The surface covered by the binder is a mostly helical face of the target, with tyrosines and small nonpolar side chains bordered by polar and acidic residues. The target is a type VII toxin-antitoxin system MntA family adenylyltransferase antitoxin from an unclassified Pseudoalteromonas, and the binder is a 123-residue nanobody. Every structure and reported effect comes from a computed prediction of the interface, not from measurement.

Target sequence: MIEKEKIIVQCLREKIPTLTLVYLFGSRADGSNTTKSDYDVAILTSQPLDNYQRFTIAQELAIRLDCDVDLVDLRQASTVLKMQVASTGRLLFGEKIEDDTFSAAAYSMYAHLQEQRRDVVDAYIQGVKDE

Starting nanobody sequence: QVKLEESGGGSVQAGGSLRLSCAASGHTISNSIMGWFRQVPGKEREGVARIRTRDGNTWYADSVRDRFTISQDNAKNTVYLQMNSLKLEDTAIYYCTLFIPAKSRGQRPGMVWGQGTQVTVSS

A model of the two together, with the target as the first chain:
Amino acid sequence: MIEKEKIIVQCLREKIPTLTLVYLFGSRADGSNTTKSDYDVAILTSQPLDNYQRFTIAQELAIRLDCDVDLVDLRQASTVLKMQVASTGRLLFGEKIEDDTFSAAAYSMYAHLQEQRRDVVDAYIQGVKDE
Amino acid sequence: QVKLEESGGGSVQAGGSLRLSCAASGHTISNSIMGWFRQVPGKEREGVARIRTRDGNTWYADSVRDRFTISQDNAKNTVYLQMNSLKLEDTAIYYCTLFIPAKSRGQRPGMVWGQGTQVTVSS
Repeated sequence: MIEKEKIIVQCLREKIPTLTLVYLFGSRADGSNTTKSDYDVAILTSQPLDNYQRFTIAQELAIRLDCDVDLVDLRQASTVLKMQVASTGRLLFGEKIEDDTFSAAAYSMYAHLQEQRRDVVDAYIQGVKDE
Repeated sequence: QVKLEESGGGSVQAGGSLRLSCAASGHTISNSIMGWFRQVPGKEREGVARIRTRDGNTWYADSVRDRFTISQDNAKNTVYLQMNSLKLEDTAIYYCTLFIPAKSRGQRPGMVWGQGTQVTVSS
């Protein structure tokens, strides 16, 4: 884990006692970043995290990293974003069981959402044909 | 076009084994999430197992834990579900899935479903 990633984990653990997972995602996770690219960081906590607190922590990270930080609260993230993070994110902190549980839940929710959308589209197309 | 081709289903006696295969085309599976869902007619579809192909991380539903094993072969672009100690309640249509992550902003991620393969367990 590189030095700036260690700074991210240390800061988040210091500020968030209930922290269970940290993922790096986006360009810094897949290696397509530049030196000026944002840090896209996603977190999971065992208790809800206040939005003002999250904003404040993101500002502290941006100062320490000298770079913009997008700090995503996975409790509040859309099903699509959860699945994107679970799929392409690099785990910086967290136990295997926590990673497994989050990723499985994201996968199940995303699959269910996609199946519901298929049914709605199919019903609409059939209704148009019956006119 | 991304397609999933399932195979390996069929009929087996309780206590027996089957191995399902899911071959992907049109997308390389090495950085994806793939898995299996199953459905008994008239009931909701349920997740069975999934694998994160980047690191091999796996998950199993409690009902199949220690009996089913999901694995990948990136050279064949294929995911497998080894089903051992099969029970009557494992009878279902099994669907392979592939999540395709968004590569850039503005792209929408996707999920591809196979057509399903019947598994029937008899006493």

Numbering is sequential along each chain and follows no antibody scheme. At the start, binder residues I33 (CDR1), R50 (CDR2), T97 and M111 (CDR3) and F37 (framework) surround target Y107, while binder R52 and R45 form salt bridges with target D99 and E115, respectively. Substitutions are always in the binder, and each candidate is made from and compared with the incumbent, the best design so far.

G35S/R54L/F99D scores far below the starting design. Binder F99 had rested against target M83, Q84, S87 and Y110, R54 had hydrogen-bonded to the target backbone, and G35 had grazed target Y107. The candidate has no reliable placement. Exchanging a packed aromatic ring for a carboxylate is a plausible cause, although the other substitutions may contribute.

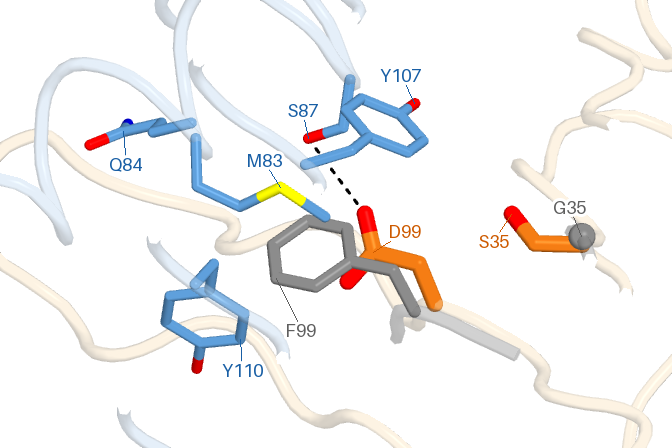
F99D and G35S near target M83, Y107 and Y110, with old side chains in gray, new ones in orange and target residues in blue. Only one of the repeated predictions is pictured each time, with dashes for its possible hydrogen bonds; the text follows the consensus of the predictions, so the two can differ.

I33M/A102Y comes out far ahead in the prediction and becomes the incumbent. In CDR1, methionine meets the same target residues as isoleucine: M83, A86, S87 and Y107. In CDR3, tyrosine keeps the backbone hydrogen bond to target Q84, adds packing against target V80 and Q84, and hydrogen-bonds to target Y110. The ring appears to cover surface that alanine cannot reach, though a better fit by the flexible methionine may also matter.

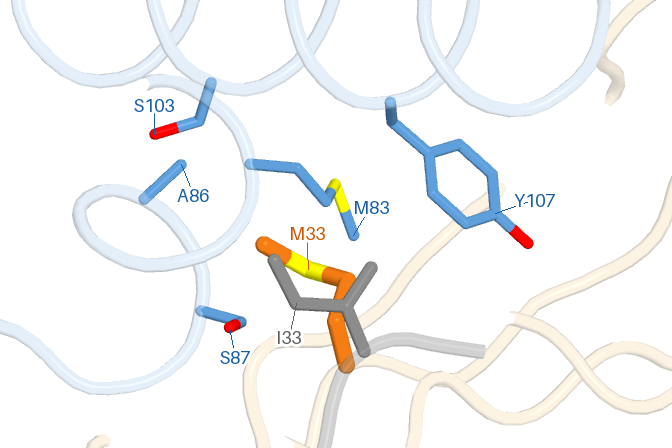
I33M among target M83, A86, S87 and Y107.

M34Q/G110N is predicted to be tolerated, scoring about level with the incumbent, and is not retained. Binder position 34 only skims target Y107 with either side chain. Asparagine turns the glancing contact of binder G110 with target Q114 into a hydrogen bond, but binder Y102 loses its packing on target V80, and the changes may cancel.

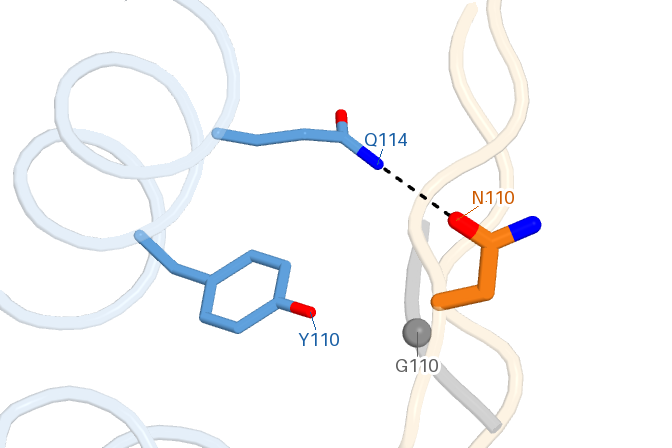
G110N beside target Y110 and Q114.

M33I/Y102A/R108E is predicted to destabilize the complex greatly. It reverses both retained substitutions, removing the tyrosine's packing and its hydrogen bond to target Y110. Binder R108 had been only marginally in contact with target I125, and the glutamate gains a salt bridge with target R117. That charge pair apparently cannot compensate for the reversions.

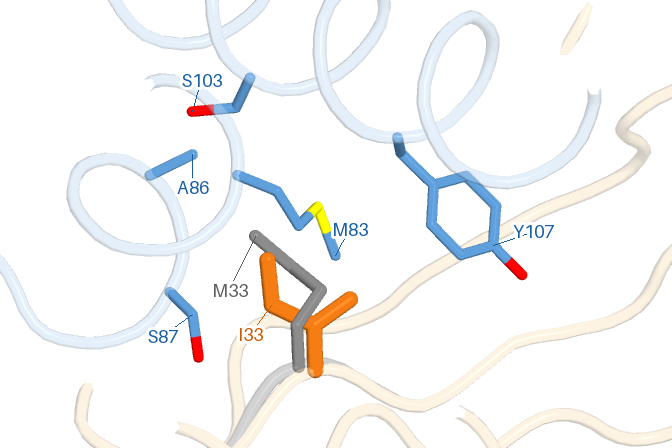
M33I against target M83, A86, S87 and Y107.

With M33I/P101H/R108K, the design falls far behind in the prediction. The candidate changes the methionine next to target Y107, the CDR3 proline lying against target T88 and a peripheral arginine. No dependable arrangement emerges, so new contacts cannot be assessed. Losing proline may loosen the loop that presents binder Y102.

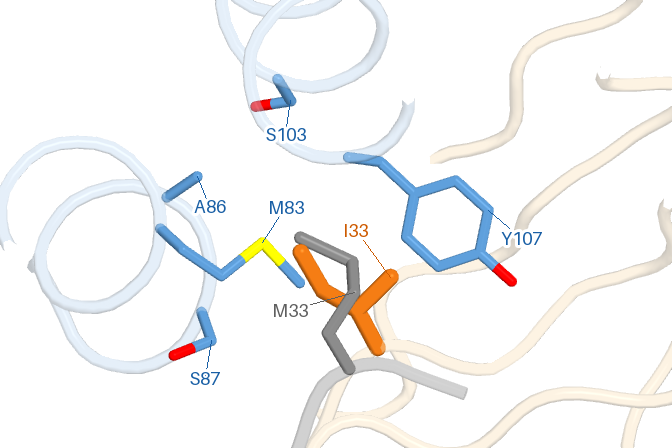
M33I with target A86, S87, S103 and Y107.

R52G/N57L is predicted to be severely damaging. Binder R52 had supplied a salt bridge to target D99, hydrogen bonds to target S103 and the A86 backbone, and packing on target S87, whereas N57 had only brushed target K96, D99 and D100. The candidate cannot be placed with confidence. Loss of the arginine is the likelier cause, although leucine is also a poor match for that charged patch.

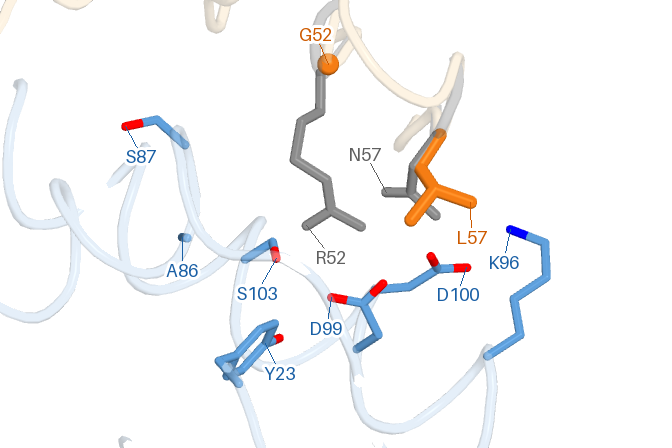
R52G and N57L laid onto the incumbent's pose, near target A86, K96, D99, D100 and S103.

P101L/M111D scores below the incumbent. Leucine finds no consistent partner where proline had touched target T88. Binder M111 had packed against target Y107, Y110 and A111; aspartate keeps only the packing on Y110, while hydrogen-bonding to target Y110 and Q114. The nanobody shifts, and its M33 and F37 also come off target Y107. New polar contacts seem a poor exchange for this nonpolar cover.

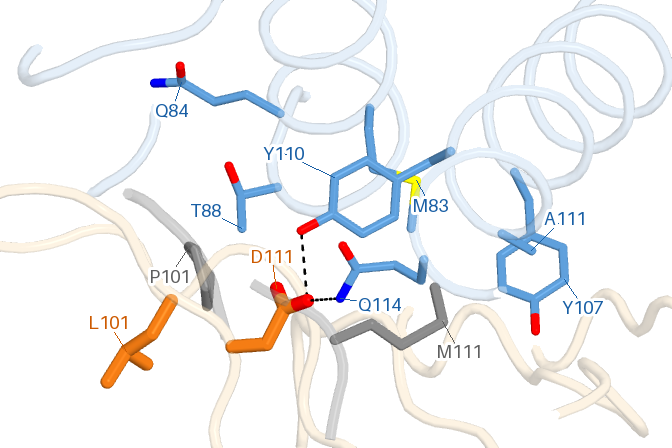
M111D and P101L with target T88, Y107, Y110, A111 and Q114.

S32G/R52K/Y102K comes out behind in the prediction. At binder position 52, lysine preserves the salt bridge to target D99 and the bond to the A86 backbone, but loses target S103 and S87. At position 102, only the backbone bond to target Q84 survives, while position 32 stays marginal. Positive charge alone may not replace arginine's branched hydrogen-bonding group, though the missing ring could equally explain the result.

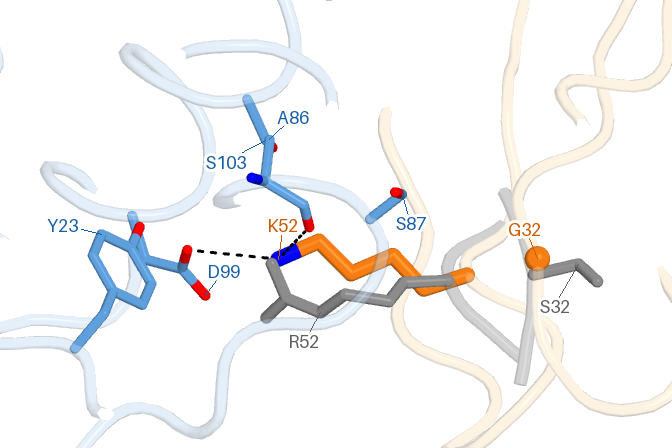
R52K and S32G near target A86, S87, D99 and S103.

N31Y/P101Q is predicted to destabilize the complex. Binder position 31 remains at the fringe near target T88 despite its larger side chain. Glutamine packs against target Q84 instead of proline's partner T88, and neighboring binder Y102 loses both its backbone bond to target Q84 and its packing on V80. This suggests that proline helps position the next residue.

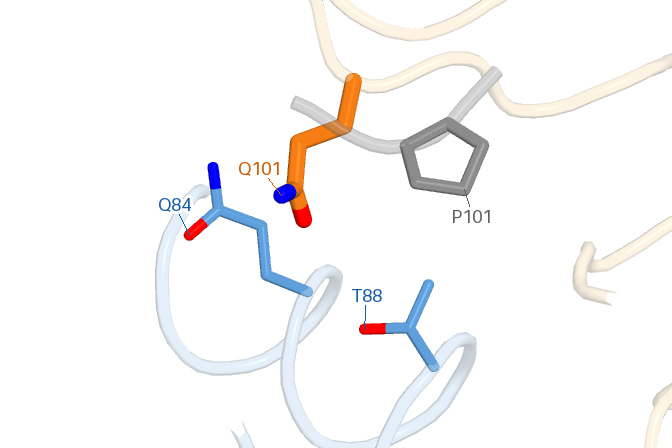
P101Q with target Q84 and T88.

M33L/P101G/Y102P scores far below the incumbent, and the complex has no trustworthy geometry. Leucine introduces a branch where methionine had fitted against target M83 and Y107. Glycine removes the proline that had met target T88, while the new proline removes both the ring next to target Q84 and a backbone NH. A distorted CDR3 is a reasonable but unconfirmed explanation.

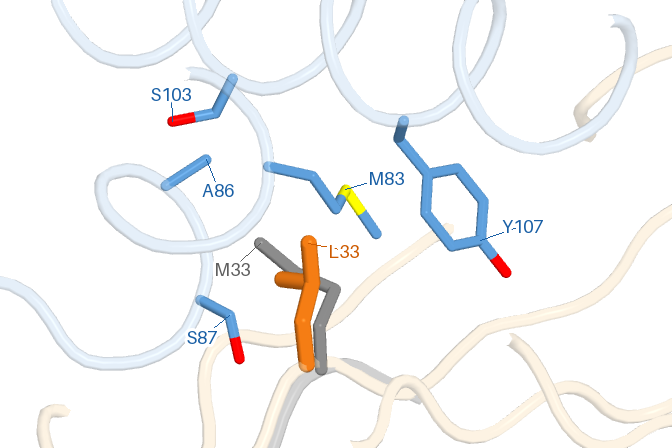
M33L among target M83, A86, S87 and Y107.

R54N/R108E/G110Y is predicted to be advantageous and is carried forward. Binder R54 had bonded to the backbone of target T88 but lay against the similarly charged target R90; neutral asparagine bonds to the backbone of target G89 instead. The formerly peripheral binder position 108 gains a salt bridge with target R117. Binder Y110, like the glycine before it, hardly touches target Y110 and Q114, although adjacent binder P109 gains contacts with target V80 and Y110. Better charge matching is a likely contributor, but no substitution is isolated.

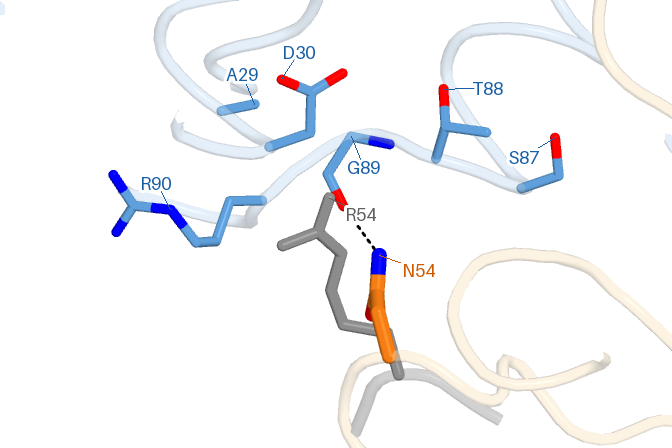
R54N near target S87, T88, G89 and R90.

G35A/R50L scores above the incumbent and replaces it. Alanine packs against target Y107, where glycine had offered a backbone hydrogen bond. Leucine keeps arginine's contact with that ring and extends the packing to target S103 and A104, while binder N57 gains hydrogen bonds to target K96 and D99. Modest nonpolar side chains appear to suit this part of the helix.

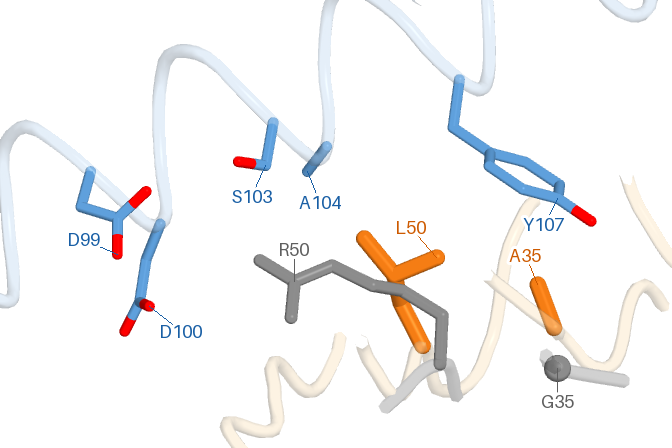
R50L and G35A against target S103, A104 and Y107.

The prediction puts T97N/F99L behind the incumbent. Asparagine reproduces threonine's contacts with target Y107. Leucine retains phenylalanine's packing on target M83, Y107 and Y110 and adds a backbone bond to Y107, but no longer reaches target S87. Binder M33 and L50 also lose target A86 and S103, respectively. The smaller side chain may fill the site less well, though gains elsewhere leave the contacts inconclusive.

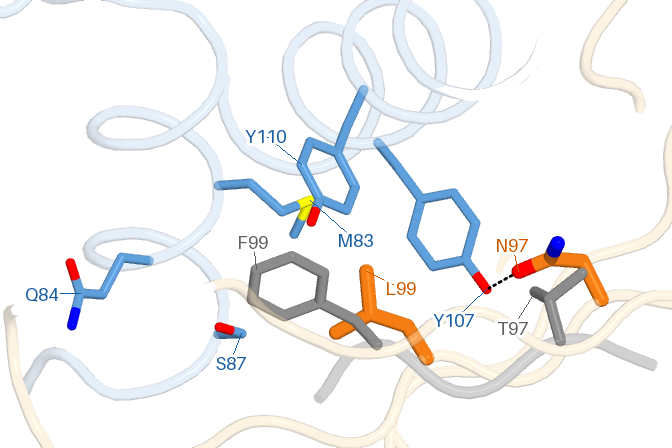
F99L and T97N with target M83, S87, Y107 and Y110.

M33F/Y102A is predicted to be damaging. Phenylalanine adds target M83 and S103 to methionine's partners, but alanine gives up the packing on target V80 and Q84, and binder N54 loses its bonds to the target backbone. Extra contact at binder position 33 seems either unable to offset the missing tyrosine or disruptive to nearby CDR2.

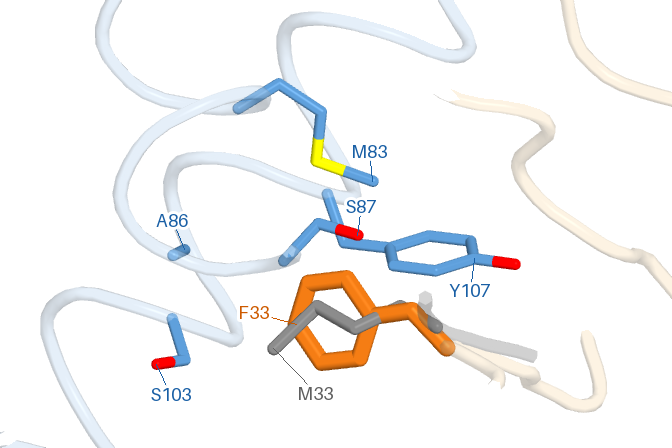
M33F among target M83, A86, S87, S103 and Y107.

R52Y/Y102W/Y110S comes out far behind in the prediction. Tyrosine at binder position 52 still hydrogen-bonds to target S103 but cannot form the salt bridge with D99, and binder N54 and N57 lose hydrogen bonds too. Tryptophan engages target Q84 without tyrosine's packing on V80, and binder position 110 remains peripheral. Disruption of the polar CDR2 contacts probably contributes.

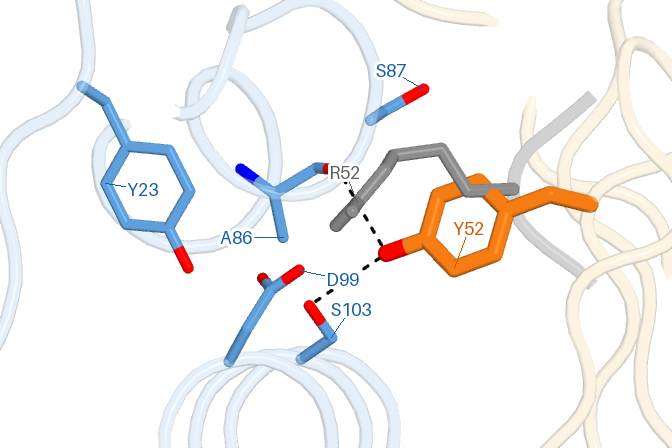
R52Y near target A86, S87, D99 and S103.

A35I/E108F is predicted to destabilize the complex substantially. Isoleucine touches target Y107 as alanine did, but binder L50 loses target A104 and binder T97 loses its backbone bond to target Y107. Binder E108 has no persistent contact in this incumbent, whereas phenylalanine reaches target V121 and Y124. The isoleucine may crowd the center of the interface, or the new outlying contacts may draw CDR3 out of position.

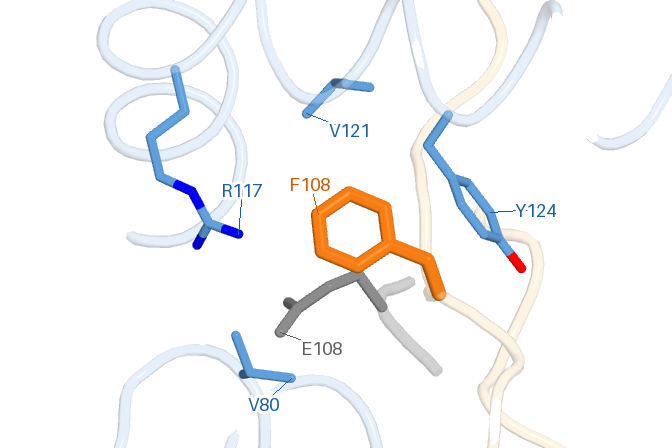
E108F with target R117, V121 and Y124.

The best design overall carries I33M/G35A/R50L/R54N/A102Y/R108E/G110Y. It scores far above the starting nanobody, and its interface is predicted with confidence.

Final nanobody sequence: QVKLEESGGGSVQAGGSLRLSCAASGHTISNSMMAWFRQVPGKEREGVALIRTNDGNTWYADSVRDRFTISQDNAKNTVYLQMNSLKLEDTAIYYCTLFIPYKSRGQEPYMVWGQGTQVTVSS

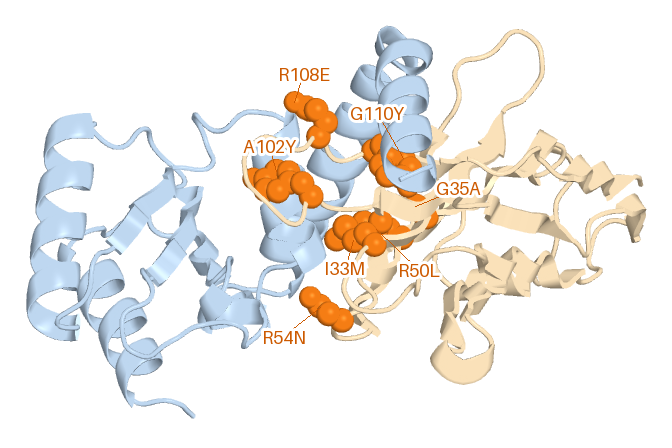
The whole final complex, with the target in pale blue, the binder in pale orange and side chains that differ from the start as orange spheres.

The predictions favor a binder that encloses target Y107 in closely fitted, mostly nonpolar side chains: methionine at binder positions 33 and 111, alanine at 35, leucine at 50 and phenylalanine at 37 and 99, with T97 providing hydrogen bonds. In CDR3, they favor proline at 101 against target T88, followed by tyrosine at 102 over target V80 and Q84. At the polar border, they favor binder R52 facing target D99 and S103, binder N57 beside target K96, D99 and D100, and a neutral hydrogen-bonding residue at binder position 54 near target R90. Binder R45, which is never varied, pairs with target E115. Binder E108 and Y110 make little direct contact in the final model, so their value is less certain.

The predictions disfavor candidates that put aspartate at binder position 99 or 111, replace binder R52, P101 or Y102, or combine bulky residues at binder positions 35 and 108. Because the substitutions come in groups, these preferences for individual positions are inferences. Across the candidates, added contacts are of little predicted benefit when they come at the expense of the packing around target Y107 or the salt bridge to target D99.